# Fitting an antibody to a helical face of KLLA0E09945p

The surface our antibody covered was built from helices, with acidic side chains and asparagines along much of its length and a patch of aromatic and aliphatic residues toward one end. It belongs to KLLA0E09945p, a protein from Kluyveromyces.

Here is the target: MSYESDDSSDGEPITHPTQVYQRIYEKEADSHLQERFALEREADAAEKEYLKVADEWKKKPTPNLEQRMNDLSDRCEEINENLNDANESWINSYSVAMYYKDKERRELEEDSD

And here is the starting antibody Fv: VH: QVQLVQSGAEVKKPGASVKLSCKASGYALIFSIINWVRQAPGQGLEWIGRIAPKNGATSYAQKFQGRATLTADESTSTAYMELSSLRSEDTAVYFCARQRNYSNPNYFAYWGQGTLVTVSS VL: DIQMTQSPSSLSASVGDRVTITCRASQSISFYLNWYQQKPGKAPKLLIYAAAILQSGVPSRFSGSGSGTDFTLTISSLQPEDFATYYCQQSNSYPFTFGQGTKVEIK

Co-folded model of the target and the binder:
């Protein structure tokens, strides 16, 4: 027995009790993924600003420019930590979603055998 | 915008060394880990090693330990790979690739265009 | 070193076909599996990272799944521009390693 869906709406119709949990954790995982994308944009912006300040520093080194570069470097490290946290949250939520997806598949196979 | 531009093709004799460059623009090297990957003609991808320019830390595949040397110059935003004691089987296109300087997940979103190194007599 | 084995080595398919490529790791790599596309004369292009996350700008017909040792790349409806070689790559531990590649040819 195959399960096919071409529905472009909110996803596949719920046909098995475990699909509720699968969808809940898929939505949670997507939330973490969207947070990750936002953090990537923040990191890119901070790196771009760092490059700008570094170019100015090369032309005329000052303690103020050096401090700004250090602050931007610290911010990039903080964003990277948040990226790692968001990725770990995604893995956790997605793993649970895939557990329920696999559980549904196993139960359907047992019924059809 | 974000780019890795590699040095030009090289032709070398067996026993020689080659030093390849990878210049970054659109991001700062201290926020990156630069990986080096090669591809022999008609073959797959082979990871050589990586360098974290911020602190100079390196890691190499066992096959290249002792022959490959990875360095970086933050002032010019350029990473380098030197490969010594060249042999004909070192003939390949050599790529540099950037990953963001964090432990997880690791992936290569930006690649240089590749440098062909030909080793022949 | 973690060995990555892709299957098949090559395949031919028609535009519109669903294409599936598999990748097996010699030991568990959790979700740390990337997929790259490479066209002749070009650098590899990242498609998917962390087994299932689609890289920005990559068409939604590409998807990835799996964890542990078994991973799959799926192209839901093959397009003419998908003619390329596909590589999986583990990023769980150094040395990073690639699968041997799967060449996809359009009939």

All the structures and outcomes here were computational predictions from a model, and none was measured experimentally. H: and L: mark the antibody's heavy and light chains, each numbered sequentially; residues without a prefix are the target's. A script chose the swaps, and each candidate was compared with its parent, the best design up to then.

## Candidate 1

We began with H:lysine 54 to glutamate and H:tyrosine 102 to leucine. The lysine, in CDR-H2, had formed a salt bridge with Glu77. The tyrosine, in CDR-H3, had hydrogen-bonded to Arg36 and rested against Asn80 and Leu83.

The candidate scored about level with the parent, which we kept. The leucine held the Asn80 and Leu83 contacts and reached Asn84, but lost the hydrogen bond, while the glutamate faced a like charge. The contacts did not explain why this cost so little.

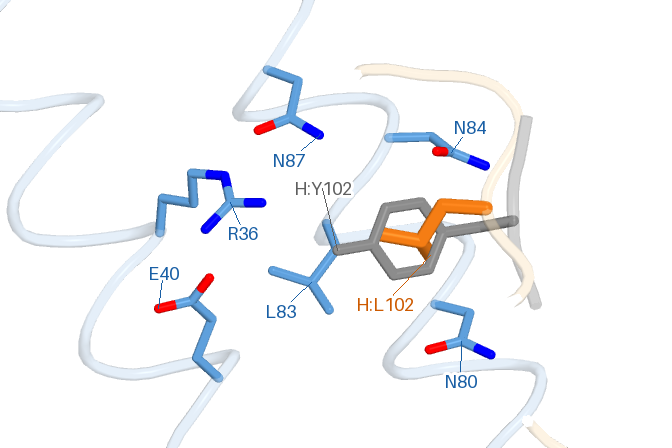
H:tyrosine 102 to leucine, with the old side chain gray, the new one orange, and target residues including Arg36, Asn80 and Leu83 blue. The close-ups each come from a single predicted structure, whose polar contacts are dashed; the text goes by what most predictions agree on, which may be fewer bonds.

## Candidate 2

Next came H:phenylalanine 31 to histidine and L:tyrosine 49 to tryptophan. The CDR-H1 phenylalanine had nestled among Glu47, Tyr50, Ser73 and Cys76; the framework tyrosine had hydrogen-bonded to Arg36.

This pair came out behind in the prediction. The histidine added hydrogen bonds to Glu47 and Ser73, but Glu47 lost its salt bridges to H:Arg98 and H:Arg100, and the tryptophan merely leaned on Arg36. The new bonds probably did not repay those losses.

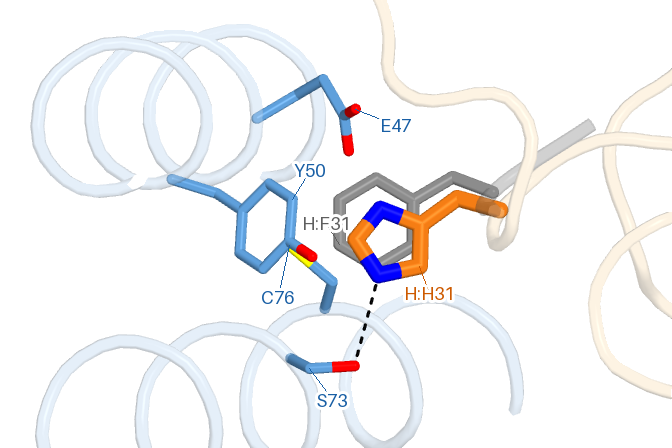
H:phenylalanine 31 to histidine, among Glu47, Tyr50, Ser73 and Cys76.

## Candidate 3

Within CDR-H3, H:arginine 100 to glutamate accompanied H:tyrosine 102 to phenylalanine. The arginine had paired with Asp44 and Glu47, and the tyrosine had bonded to Arg36.

By the model, this candidate was far less likely to bind. The phenylalanine still lay against Arg36, Asn80 and Leu83, but the glutamate found no stable partner. Reversing a charge beside acidic residues seemed the likelier problem.

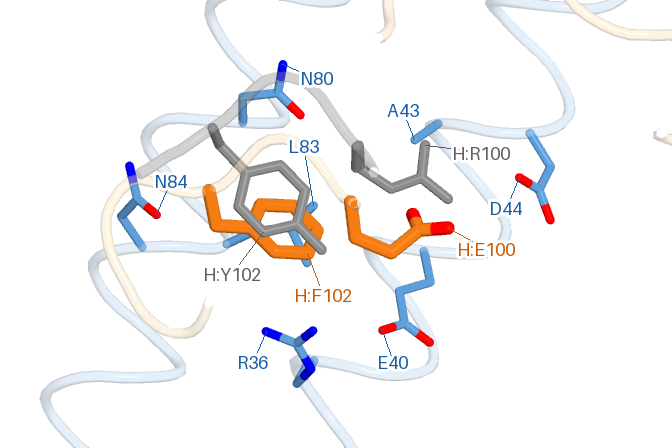
H:arginine 100 to glutamate and H:tyrosine 102 to phenylalanine, near Arg36, Asp44 and Asn80.

## Candidate 4

Here we had H:alanine 28 to leucine and H:asparagine 104 to aspartate. The CDR-H1 alanine had sat against Tyr50 and Leu51, while the CDR-H3 asparagine had only grazed Asn84 and Asn87.

The result scored far below the parent. Neither new side chain made more than glancing contact, and framework H:Ser75 lost its backbone hydrogen bond to Lys58. Perhaps the bulkier leucine nudged this edge away, although the added charge could also have mattered.

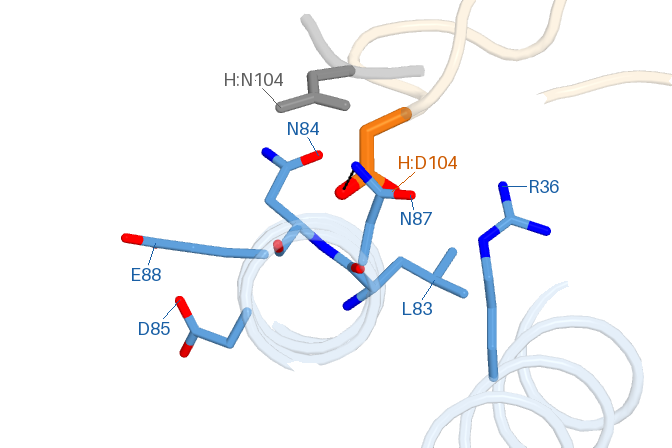
H:asparagine 104 to aspartate, near Asn84, Asn87 and Glu88.

## Candidate 5

H:tyrosine 102 to phenylalanine returned, now with L:isoleucine 53 to serine. The tyrosine had bonded to Arg36, and the CDR-L2 isoleucine had fitted against Leu33 and Trp90.

Together they were predicted to be harmful. The phenylalanine retained Asn80 and Leu83 without the hydrogen bond, and the serine scarcely reached its neighbors. Since candidate 1 had tolerated losing that bond, the missing hydrophobic contact was the stronger suspect.

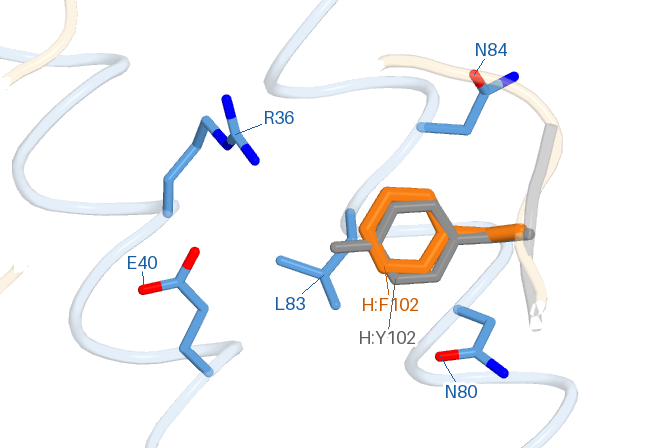
H:tyrosine 102 to phenylalanine, beside Arg36, Asn80 and Leu83.

## Candidate 6

This candidate combined H:arginine 100 to proline with L:tyrosine 32 to phenylalanine. The arginine had bridged to Asp44 and Glu47; the CDR-L1 tyrosine had touched Ile91.

These swaps were expected to hurt. The phenylalanine stayed on Ile91, but the proline made no lasting contact. Lost charge pairing was a plausible cause, possibly compounded by proline's constraint on the loop.

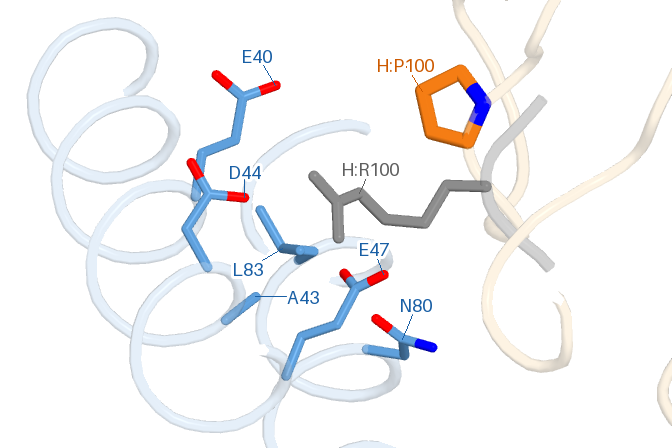
H:arginine 100 to proline, near Glu40, Asp44 and Glu47.

## Candidate 7

Then came H:tyrosine 102 to aspartate and L:isoleucine 53 to phenylalanine. The tyrosine had engaged Arg36, Asn80 and Leu83, and the isoleucine Leu33 and Trp90.

The pair was predicted to be harmless but no better, so the parent stayed. The antibody shifted, leaving the aspartate without a regular partner, while the phenylalanine covered Leu33, Trp90 and Tyr94. That broader hydrophobic contact may have offset losses in CDR-H3.

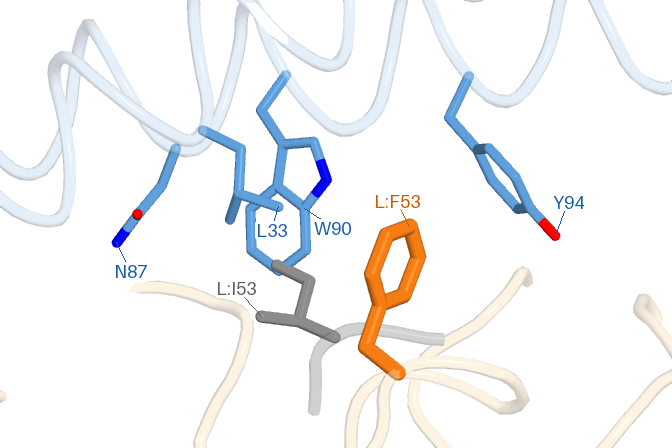
L:isoleucine 53 to phenylalanine, with Leu33, Trp90 and Tyr94.

## Candidate 8

We turned to H:tyrosine 107 to leucine and L:phenylalanine 31 to lysine. The CDR-H3 tyrosine had hydrogen-bonded to Arg36 and Glu40; the CDR-L1 phenylalanine had lain across Ile91, Tyr94 and Ser95.

This candidate came out far behind in the prediction. The model could not place the antibody reliably, so there were no new contacts to interpret. A charged lysine may have suited that largely hydrophobic patch poorly, but this remained a guess.

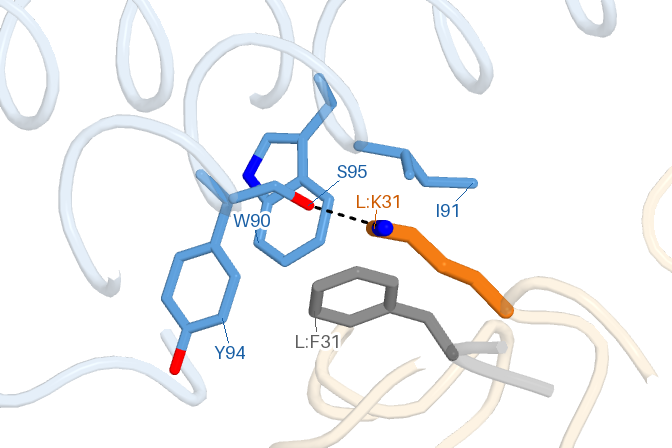
L:phenylalanine 31 to lysine, with Trp90, Ile91, Tyr94 and Ser95.

## Candidate 9

Both swaps fell in CDR-H1: H:isoleucine 30 to valine and H:phenylalanine 31 to tyrosine. Each old residue had touched Tyr50, and the phenylalanine also Glu47, Ser73 and Cys76.

Binding was much less likely, by the model. The tyrosine hydrogen-bonded to Ser73, but neither new residue held Tyr50. Accommodating the hydroxyl may have moved the ring, while the shorter valine fell out of reach.

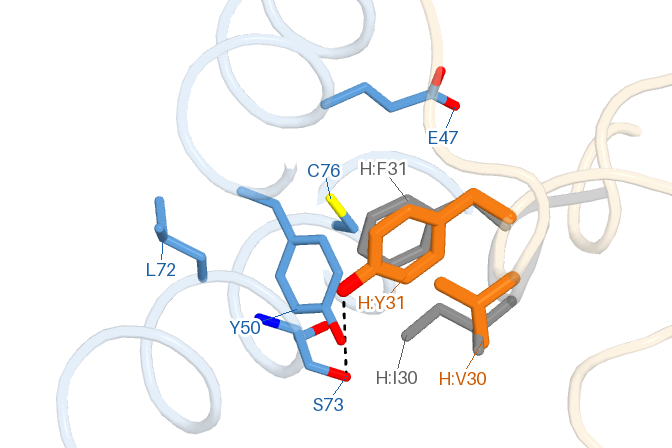
H:isoleucine 30 to valine and H:phenylalanine 31 to tyrosine, near Glu47, Tyr50 and Ser73.

## Candidate 10

H:alanine 28 to leucine was now paired with H:arginine 100 to isoleucine. The alanine had met Tyr50 and Leu51, and the arginine Asp44 and Glu47.

The combination scored far below the parent. This time the leucine kept both neighbors, but the H:Ser75 bond to Lys58 vanished again, and the isoleucine had no consistent contact. Crowding at the edge and missing salt bridges could both have contributed.

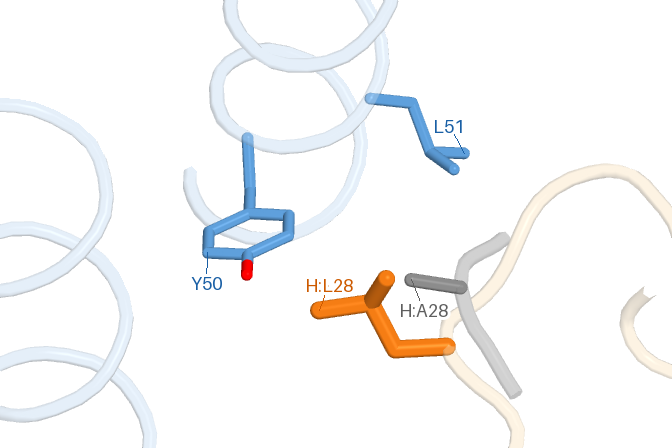
H:alanine 28 to leucine, beside Tyr50 and Leu51.

## Candidate 11

Next were H:phenylalanine 31 to arginine and H:tyrosine 102 to serine. The former ring had sat among Glu47, Tyr50, Ser73 and Cys76, the latter by Arg36, Asn80 and Leu83.

They were predicted to be very harmful. The arginine gained salt bridges to Glu47 and Glu77, yet H:Ala28 and H:Ile30 came off Tyr50, and the serine only brushed the target. Complementary charge apparently could not make up for the lost packing.

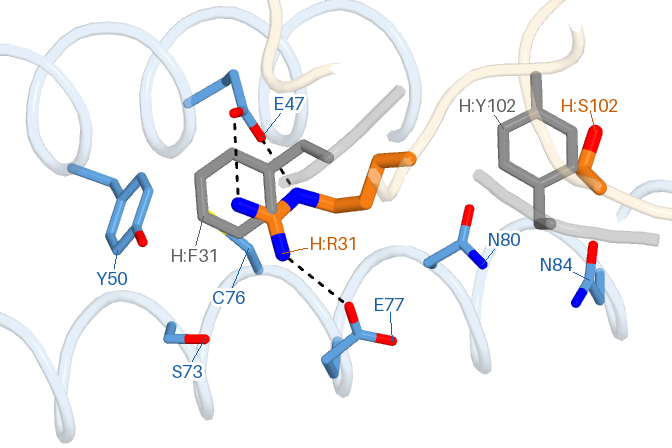
H:phenylalanine 31 to arginine and H:tyrosine 102 to serine, with Glu47, Tyr50, Glu77 and Asn80.

## Candidate 12

This candidate carried H:proline 105 to asparagine and L:tyrosine 49 to aspartate. The CDR-H3 proline had rested on Asn87, and the tyrosine had hydrogen-bonded to Arg36.

It came out ahead in the prediction and became the parent, with both swaps carried forward. The asparagine stayed on Asn87, the aspartate formed a salt bridge with Arg36, and H:Asn104 settled against Asn84. The charge pair was an attractive explanation, though a loop freed of proline might also have helped.

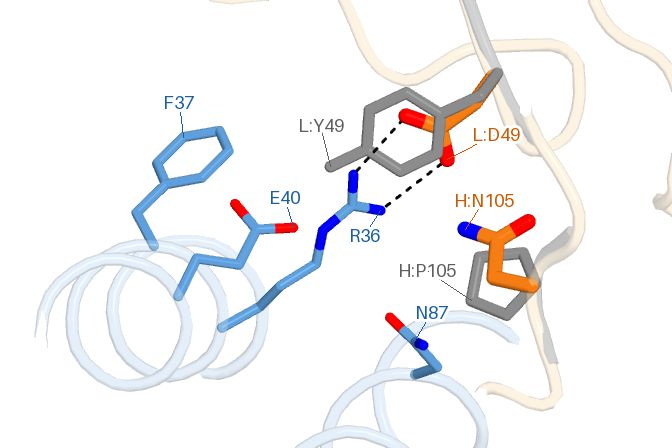
H:proline 105 to asparagine and L:tyrosine 49 to aspartate, near Arg36, Glu40 and Asn87.

## Candidate 13

In CDR-H3 we then saw H:arginine 98 to tyrosine and H:serine 103 to glycine. The arginine had formed a salt bridge with Glu47; the serine had skimmed Asn84 and Asn87.

The candidate scored below its new parent. The glycine backbone bonded to Asn84, but the tyrosine hardly met Glu47, and H:Asn104 lost its packing against Asn84 and its hydrogen bond to Asn87. Either the missing charge or a looser loop could have been responsible.

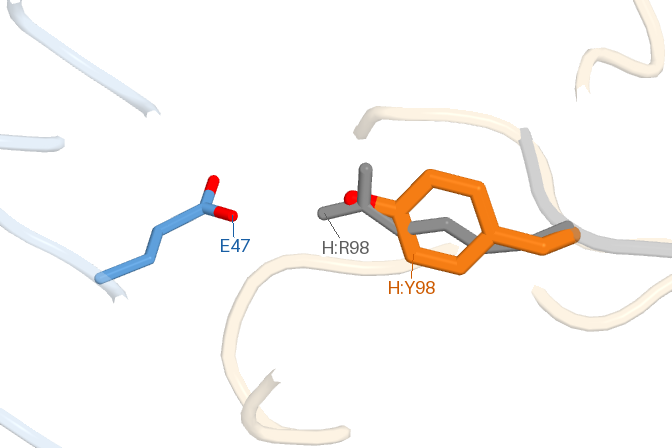
H:arginine 98 to tyrosine, beside Glu47.

## Candidate 14

Here the swaps were H:tyrosine 107 to methionine and L:phenylalanine 31 to tyrosine. The old tyrosine had bonded to Arg36 and Glu40, and the phenylalanine had covered Trp90, Ile91, Tyr94 and Ser95.

By the model, this candidate was more likely to bind, and it became the parent. The methionine touched Arg36 and Glu40 only lightly, while the new tyrosine kept Ile91, Tyr94 and Ser95. These contacts did not explain the gain, though the contrast with candidate 8 suggested that keeping the light-chain ring mattered.

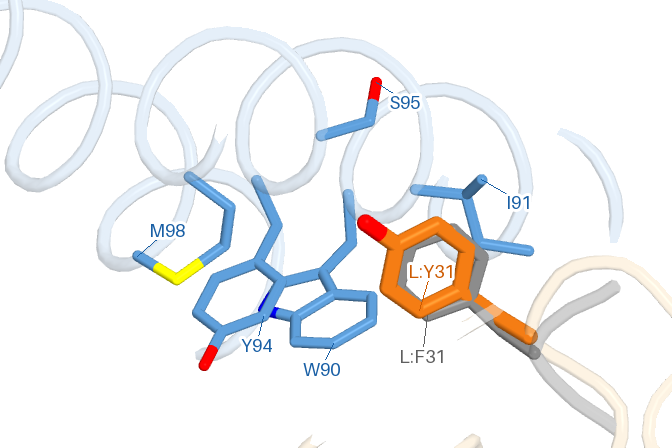
L:phenylalanine 31 to tyrosine, with Ile91, Tyr94, Ser95 and Met98.

## Candidate 15

L:tyrosine 32 to aspartate came with L:aspartate 49 to glutamate. The tyrosine had touched Ile91 and hydrogen-bonded to Glu88, and the old aspartate had paired with Arg36.

The pair was expected to hurt, and we kept the parent. The glutamate preserved the salt bridge, but L:Asp32 made no dependable contact. Trading a ring for a negative charge near Glu88 was the likelier cost.

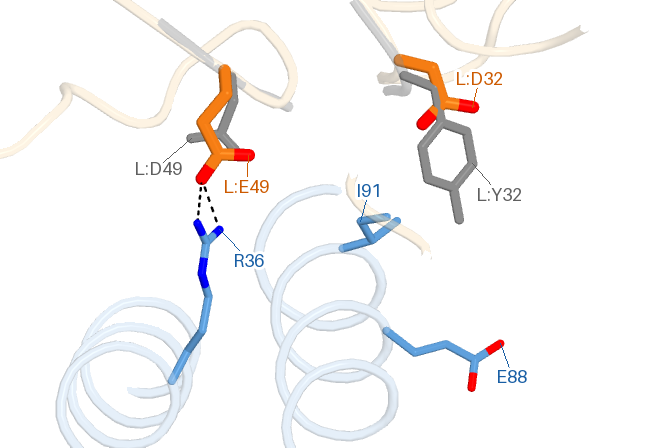
L:tyrosine 32 to aspartate and L:aspartate 49 to glutamate, with Arg36, Glu88 and Ile91.

## What the predictions favored

The best design overall was candidate 14: VH: QVQLVQSGAEVKKPGASVKLSCKASGYALIFSIINWVRQAPGQGLEWIGRIAPKNGATSYAQKFQGRATLTADESTSTAYMELSSLRSEDTAVYFCARQRNYSNNNMFAYWGQGTLVTVSS VL: DIQMTQSPSSLSASVGDRVTITCRASQSISYYLNWYQQKPGKAPKLLIDAAAILQSGVPSRFSGSGSGTDFTLTISSLQPEDFATYYCQQSNSYPFTFGQGTKVEIK

It carried H:proline 105 to asparagine, H:tyrosine 107 to methionine, L:phenylalanine 31 to tyrosine and L:tyrosine 49 to aspartate. Because swaps always arrived in pairs, their individual contributions remained inferences.

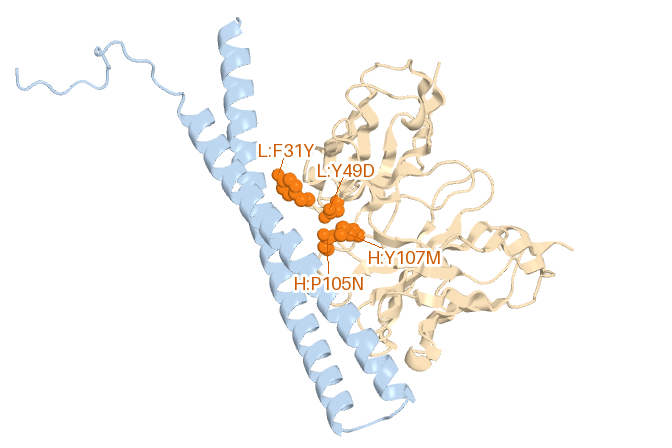
The whole final complex, with the target pale blue, the antibody pale orange and side chains changed from the start as orange spheres.

So what did this target want? The predictions favored matched charges: arginines at H:98 and H:100 facing Glu47 and Asp44, and aspartate at L:49 facing Arg36. Around Tyr50, they favored the snug, nonpolar set of H:Ala28, H:Ile30 and H:Phe31. Across Leu33, Trp90, Ile91 and Tyr94, they favored aromatic rings at L:31 and L:32 and a substantial hydrophobic residue at L:53. In between, CDR-H3 hydrogen-bonded to Asn80, Asn84 and Asn87, with room for variation at H:102, H:105 and H:107.

The predictions argued against removing either arginine, enlarging H:Ala28, or putting small polar or charged residues on the hydrophobic patch. They also discouraged polar replacements for H:Phe31: each made new hydrogen bonds or salt bridges, yet every candidate carrying one fell behind.